Mutating a 91-residue minibinder against a DUF1425 domain-containing protein from Alphaproteobacteria

Target sequence: MKLSRRILFAAIVAFTAPAFAQTDAQHLTVNMETRGLARRVELGAAQFRPVGRYQLVELQAQNVTSRDQHVEYKIDWFDREGFSVQTASTWQRLHLSPQAFEAIRSVGQVDTAYSARLTIRDSD

Starting binder: EEEIRAEGLTPEELERALRRRARRRWEGATYEELEPYFRAQIADYREADRIIRRAFPGEEGARLFRRFRRRNFQELSAAFFRARDRAEAAQ

Predicted starting complex, target first:
């Protein structure tokens, strides 16, 4: 929807090809590894912006429950063709008090980093 | 504050009406105005949940509320980034 306006506006493409061949819009994909986590933690729209020759991605995560949430996340980066360009991502811990939100930020470590994938799960 | 009348609306119409009402509270807000609104957002969630569950009981209403909450937070966070960018550009 709004998160993926850049992503969702990919052209309607028939497998016979000629159409609006997409130049992939810069986007964030999300993988929630813990069952039910999406009901407890909401993720905001991703913003990408340049930092020098690199890309920064930022989004807000909100604990929408009345209980503390302890999660961990990592961000992987991909080039414009969809190939991974950074493999040394590490899990980062995130403690969210009830109803609180915190920023998740990552800078791609090579200048070909273009799109990202956020993986998030309960830390314990 | 605009009251939402759910009577006769489809689930999609109700969700859009609730999102439109929420958007009007922050649309055009400055960066300095948006931070307090983030805090107040939680109260809006409770009211929207109540309105939705009254109109659509059970799992249908629960799913509809989660869709509203997800979409609203997406829109609000994008607005927050735009407001921050505008404030930074004015420096």
């Amino acid at each position: 929807m709004k998160l993926s306006r850049r992503i969702l506006f990919a052209a309607i493409v028939a497998f016979t090809a000629p159409a609006f061949a997409q130049t992939d819009a810069q986007h964030l994909t999300v993988n929630m590894e813990t069952r039910g986590l999406a009901r407890r933690v909401e993720l905001g729209a991703a913003q990408f912006r340049p930092v020098g020759r690199y890309q920064l991605v930022e989004l807000q995560a909100q604990n929408v429950t009345s209980r503390d949430q302890h999660v961990e996340y990592k961000i992987d980066w991909f080039d414009r063709e969809g190939f991974s360009v950074q493999t040394a991502s590490t899990w980062q811990r995130l403690h969210l008090s009830p109803q609180a939100f915190e920023a998740i930020r990552s800078v791609g470590q090579v200048d070909t980093a273009y799109s990202a994938r956020l993986t998030i799960r309960d830390s314990d | 504050e605009e009251e939402i009348r759910a009577e006769g609306l489809t689930p999609e119409e109700l969700e859009r009406a609730l999102r439109r009402r929420a958007r009007r509270r922050w649309e055009g807000a400055t960066y300095e105005e948006l931070e307090p609104y983030f805090r107040a957002q939680i109260a809006d969630y409770r009211e929207a949940d109540r309105i939705i569950r009254r109109a659509f009981p059970g799992e249908e209403g629960a799913r509809l509320f989660r869709r509203f909450r997800r979409r609203n937070f997406q829109e609000l966070s994008a607005a927050f980034f735009r407001a921050r960018d505008r404030a930074e550009a004015a420096q």

Every structure and binding effect described here was predicted by computation rather than measured.

1. The F73L+F81P variant was predicted to be a far weaker binder than the starting design, and no reliable complex emerged. Both phenylalanines sat on the binder's third helix, F73 against target E42, L43, G44, Q60 and Q62, and F81 against target Q47, E58 and L59. Leucine covers less surface than an aromatic ring, and proline tends to break a helix, so either could have been responsible. The starting sequence remained the working design.

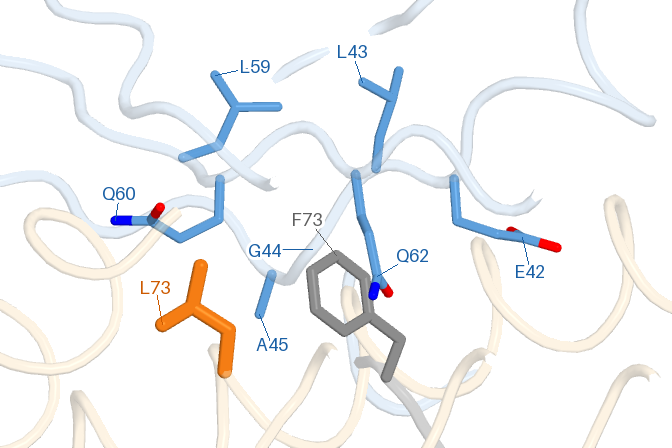
F73L overlaid on the earlier pose near target E42, G44, Q60 and Q62, with the old side chain gray, the new one orange and target residues blue. The close-ups each come from a single predicted structure, whose polar contacts are dashed; the text goes by what most predictions agree on, which may be fewer bonds.

2. Predicted binding after Q41M+I42T was stronger. In the second helix, Q41 had made no steady contact, whereas M41 packed on target F101, a natural partner for a flexible, nonpolar side chain. I42 had rested against target Q99, while the smaller T42 only grazed Q62 and Q99. Binder F73 also reached F101, although R69 lost a hydrogen bond to the backbone of target R39. Better burial of F101 plausibly helped, but neither mutation was tested alone. This became the working design.

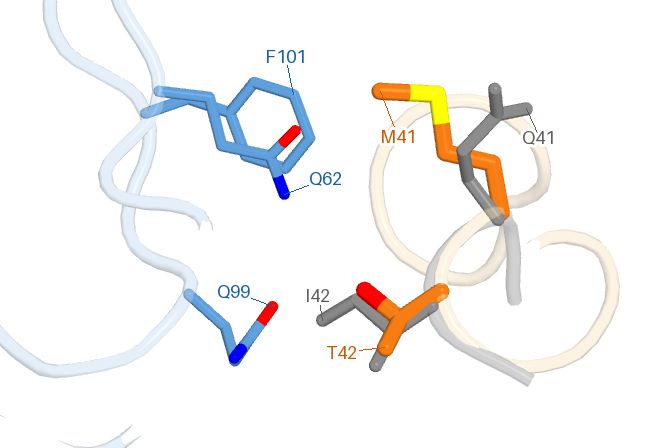
Q41M and I42T with target Q62, Q99 and F101.

3. Bearing R16E+L34F+S77T, the binder was predicted to hold the target more strongly. Positions 16 and 34, in the first and second helices, had no steady target contact before or after. In the third helix, T77 kept serine's packing on target G44 and its hydrogen bond to the A45 backbone, and added packing on Q60. Binder Q74 lost hydrogen bonds to the backbone of target L43 and G44. Threonine's extra methyl group is a tempting explanation, though the other mutations may have contributed. All three were carried into the working design.

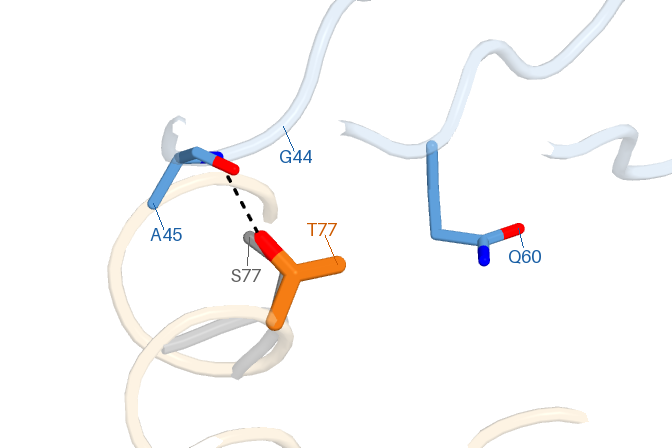
S77T with target G44, A45 and Q60.

4. The mutant R5D+E47R+L76A was classed as about neutral for predicted affinity. These binder positions, in an early loop, the second helix and the third helix respectively, made no steady target contact in either form, which may be why even charge reversals were tolerated. Binder Q74 regained its hydrogen bonds to the target backbone and T42 packed on target Q99, without a clear benefit. The working design was unchanged.

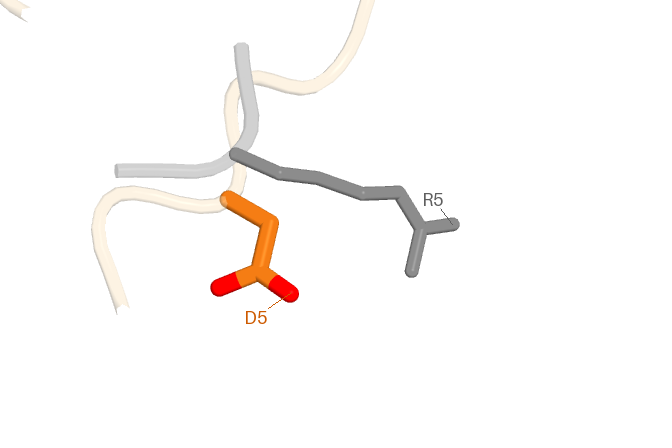
R5D, with no target residue close enough to be drawn.

5. Upon M41V+E88K, the modelled complex formed far less readily, and the binder adopted a different pose. M41 had packed on target F101, but V41 lay against target Y54 instead. Near the end of the third helix, E88 had formed a salt bridge with target R49, while K88 found no steady partner. Valine's short reach and a positive charge facing arginine could each have undermined the original arrangement. Neither was kept.

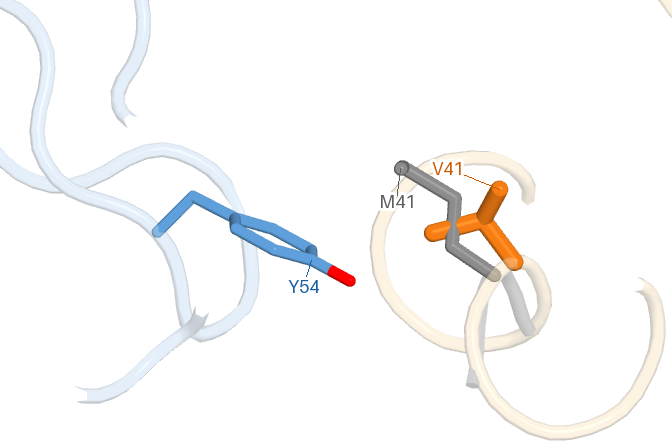
M41V near target Y54, with the old binder overlaid on the new pose.

6. The R70I+A78L variant was a far weaker binder than the working design in the prediction, with no dependable placement on the target. Both positions lay at the edge of the third helix's binding face, where R70 brushed target E42 and A78 brushed target A45. Such light contacts did not explain so large a loss. Possibly R70's charge mattered near the glutamate, or leucine needed more room than alanine had occupied. The pair was dropped.

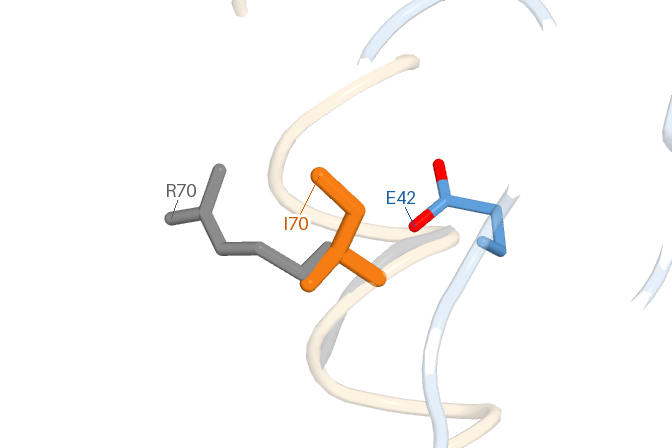
R70I overlaid on the earlier pose beside target E42.

7. Binding after R69K+Q74I+A78W was computed to be far weaker, and the pose became uncertain. Binder R69 had packed on target E42 and V64 and formed a salt bridge with E42. Lysine keeps the charge but lacks arginine's broad hydrogen-bonding head. Q74 and A78 had lain by target G44 and A45, where a branched isoleucine and a bulky tryptophan might have crowded the backbone. These effects could not be separated, and none of the mutations was retained.

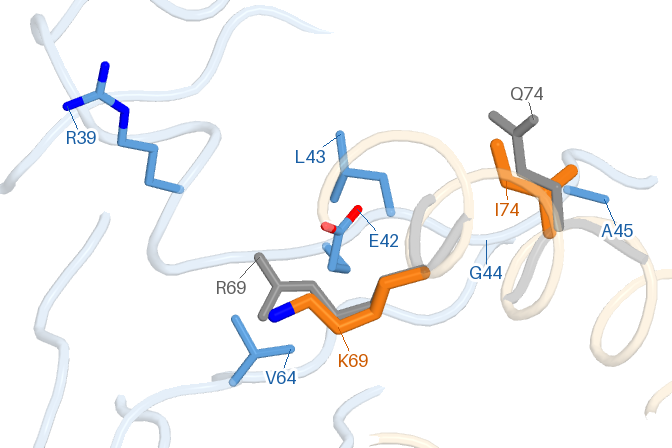
R69K and Q74I overlaid on the earlier pose near target E42, L43, G44 and V64.

8. With R69M+F81L, the binder was expected to bind far less strongly, and no trustworthy complex was obtained. Methionine could mimic the nonpolar stem of R69 against target V64, but not its salt bridge with E42. Leucine replaced the flat ring that F81 had laid on target Q47 and E58. Staying hydrophobic at 81 while going neutral at 69 evidently did not preserve the interface, so the working design stood.

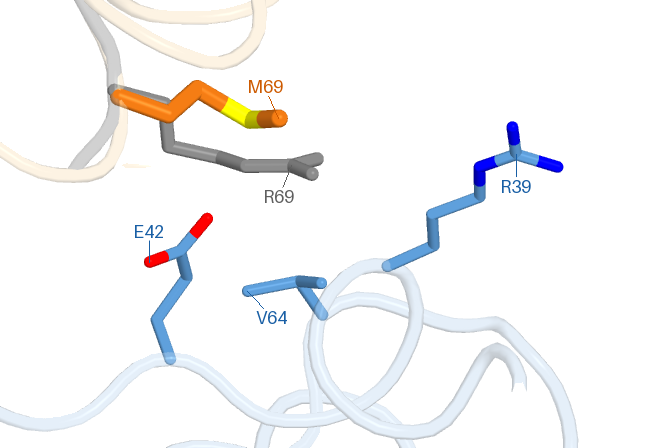
R69M overlaid on the earlier pose near target R39, E42 and V64.

9. The mutant R70W+E88A fell in the strongly affinity-reducing class by prediction, without a credible pose. Tryptophan put a large neutral ring where R70 had skimmed target E42, and alanine removed the carboxylate that paired with target R49. Unlike lysine in design 5, alanine brought no repulsion, so simply losing that salt bridge may have been costly, though R70W could equally have been the cause. Both were discarded.

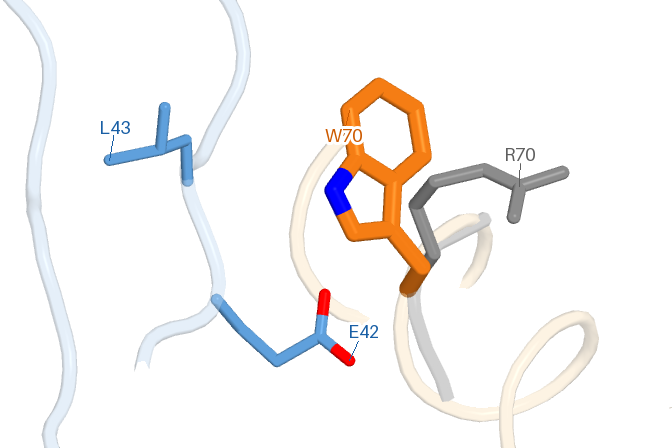
R70W overlaid on the earlier pose near target E42 and L43.

10. Upon F81M+D85N, the complex was predicted to form less readily. Binder M81 still packed on target Q47, but touched A45 instead of E58. D85 had hydrogen-bonded to Q47, whereas N85 only just reached Q47 and R49. Binder T42 gained packing on target Q99, which did not compensate. The flexible methionine and uncharged amide probably fitted this strand surface less well than the ring and carboxylate together. The working design kept F81 and D85.

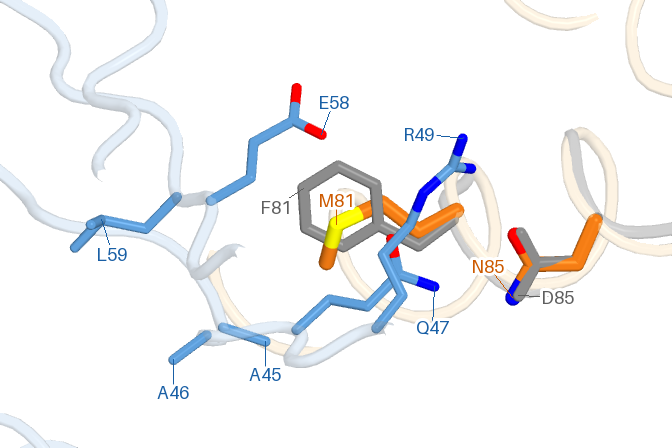
F81M and D85N with target A45, Q47, R49 and E58.

11. The R69M+R70H variant came out as a far weaker binder in the prediction and had no well-defined pose. It removed both arginines beside target E42, the salt-bridging R69 and the peripheral R70. Methionine is neutral and histidine mostly so, leaving the glutamate without an obvious charged partner. That suggested a need for positive charge here, without showing which arginine mattered more. Neither mutation was adopted.

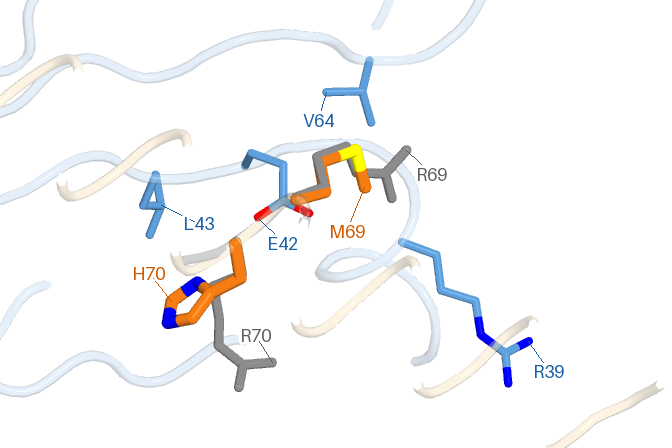
R69M and R70H overlaid on the earlier pose near target R39, E42, L43 and V64.

12. Modelled binding after R69Y+T77Y was far weaker, with no convincing docked arrangement. Tyrosine at 69 could not reproduce the salt bridge with target E42. Binder T77 had sat against target G44 and Q60, close enough to hydrogen-bond to the A45 backbone, and a large ring there may have pushed the helix away. The working design stayed as it was.

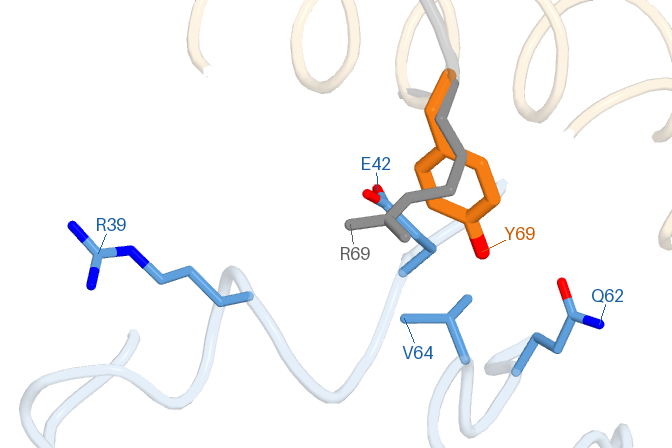
R69Y overlaid on the earlier pose near target E42, Q62 and V64.

13. Carrying M41F+Q74D+F81Y, the binder was predicted to bind far less strongly and could not be placed reliably. A rigid ring replaced the adaptable M41 on target F101. Aspartate put a short, charged side chain where Q74 had packed on target G44, and tyrosine added a hydroxyl to the ring resting on target Q47 and E58. Even the aromatic swaps might have demanded unavailable space, but no single cause was isolated. All three were left behind.

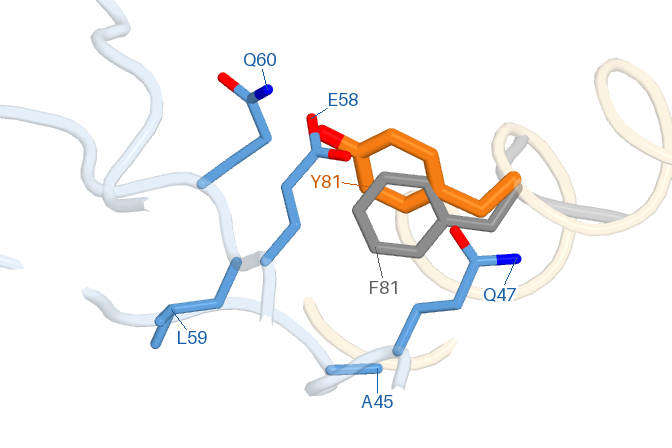
F81Y overlaid on the earlier pose near target Q47, E58, L59 and Q60.

14. The binder mutant R20E+P36G+R39K was classed as roughly affinity-neutral in the prediction. Position 20 in the first helix and positions 36 and 39 in the second had no steady target contact with either residue in place. The pose shifted and binder T42 picked up packing on target Q99. As in design 4, changes away from the contact surface seemed to matter little, and they were not carried forward.

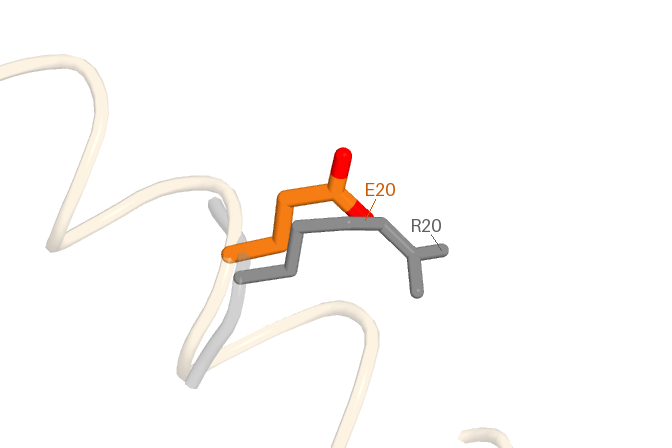
R20E, with no target residue near enough to appear.

15. Upon W26Y+Y37L+T42V, the computed complex formed less readily. In the working design, T42 hydrogen-bonded to target Q99. Valine, similar in shape but lacking the hydroxyl, only packed there. Positions 26 and 37, in the first and second helices, made no steady target contact before or after, although shrinking their side chains could have loosened the binder's own fold. The lost hydrogen bond was therefore only one possible cause. The working design was retained.

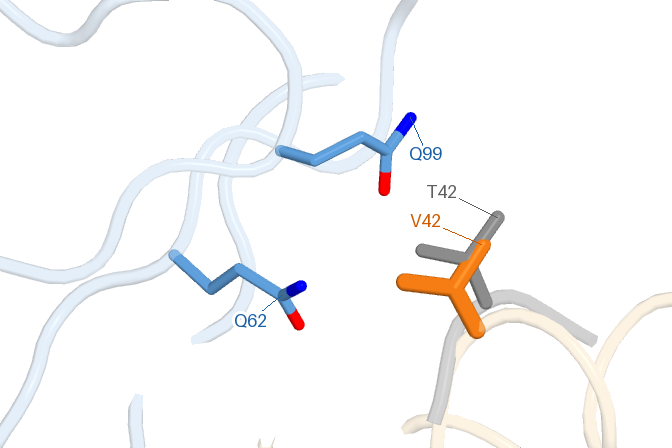
T42V with target Q62 and Q99.

16. The M41F+T77E+D85I variant was predicted to be a far weaker binder, and no reliable pose was found. Phenylalanine again replaced the methionine on target F101. Glutamate brought length and charge into T77's close fit against target G44, A45 and Q60, while isoleucine could not make D85's hydrogen bond to target Q47. Any of these might have disrupted the interface, and none was kept.

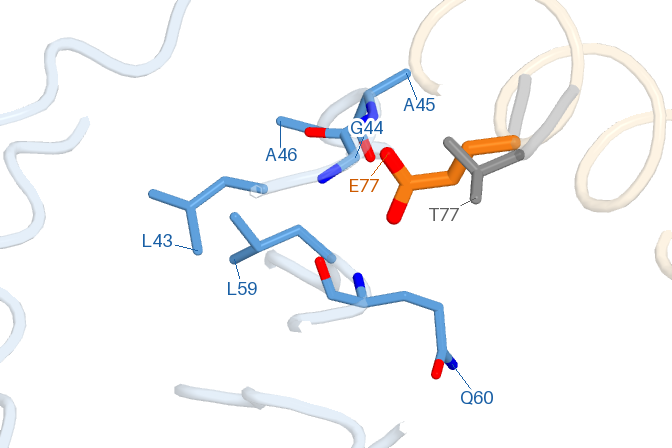
T77E overlaid on the earlier pose near target G44, A45 and Q60.

17. Predicted binding after T42S+R63E was about the same. Binder S42 preserved threonine's hydrogen bond to target Q99, and position 63 in the third helix had no steady target contact with either charge. Taken with design 15, this suggested that the hydroxyl at 42 mattered more than the methyl group. The working design did not change.

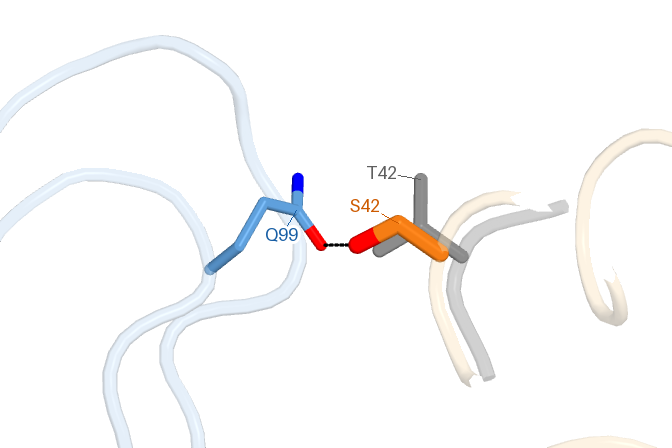
T42S with target Q99.

The best design overall was design 3, which carried R16E+L34F+Q41M+I42T+S77T. It had a confidently modelled interface and was predicted to bind far better than the start.

Final binder: EEEIRAEGLTPEELEEALRRRARRRWEGATYEEFEPYFRAMTADYREADRIIRRAFPGEEGARLFRRFRRRNFQELTAAFFRARDRAEAAQ

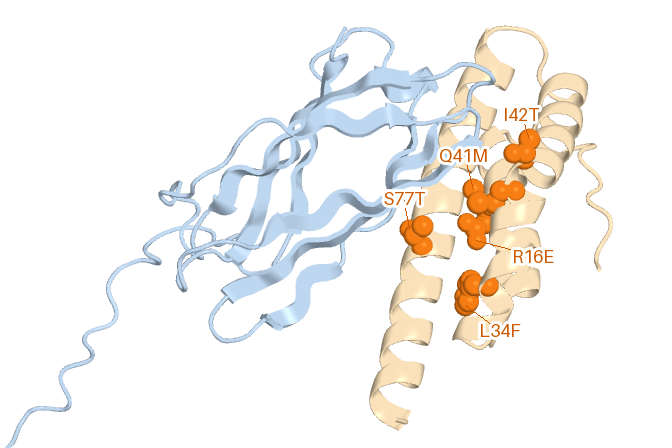
The whole final complex, with the target pale blue, the binder pale orange and side chains that differ from the start as orange spheres.

The predictions favor a binder that lays its third helix along the target's strands and the G44–A45 loop, with aromatic packing between charged anchors. Binder F73 covers target E42 through G44, Q60, Q62 and F101, and F81 covers Q47 and E58. Between them, position 77 appears to need a small hydroxyl side chain that can reach the A45 backbone, with threonine in the best design and Q74 nearby on target G44. At one end, binder R69 pairs with target E42. At the other, binder R84 pairs with E58, D85 hydrogen-bonds to Q47 and E88 pairs with R49.

On the second helix, the predictions favor F38 and a flexible M41 against target F101, plus threonine or serine at 42 for target Q99. They argue against replacing F81, removing the arginines near target E42, giving up the acids at 85 and 88, or adding bulk at 77 and 78. Charge swaps away from the interface were generally tolerated. Since every design combined mutations, these single-position preferences remain inferences.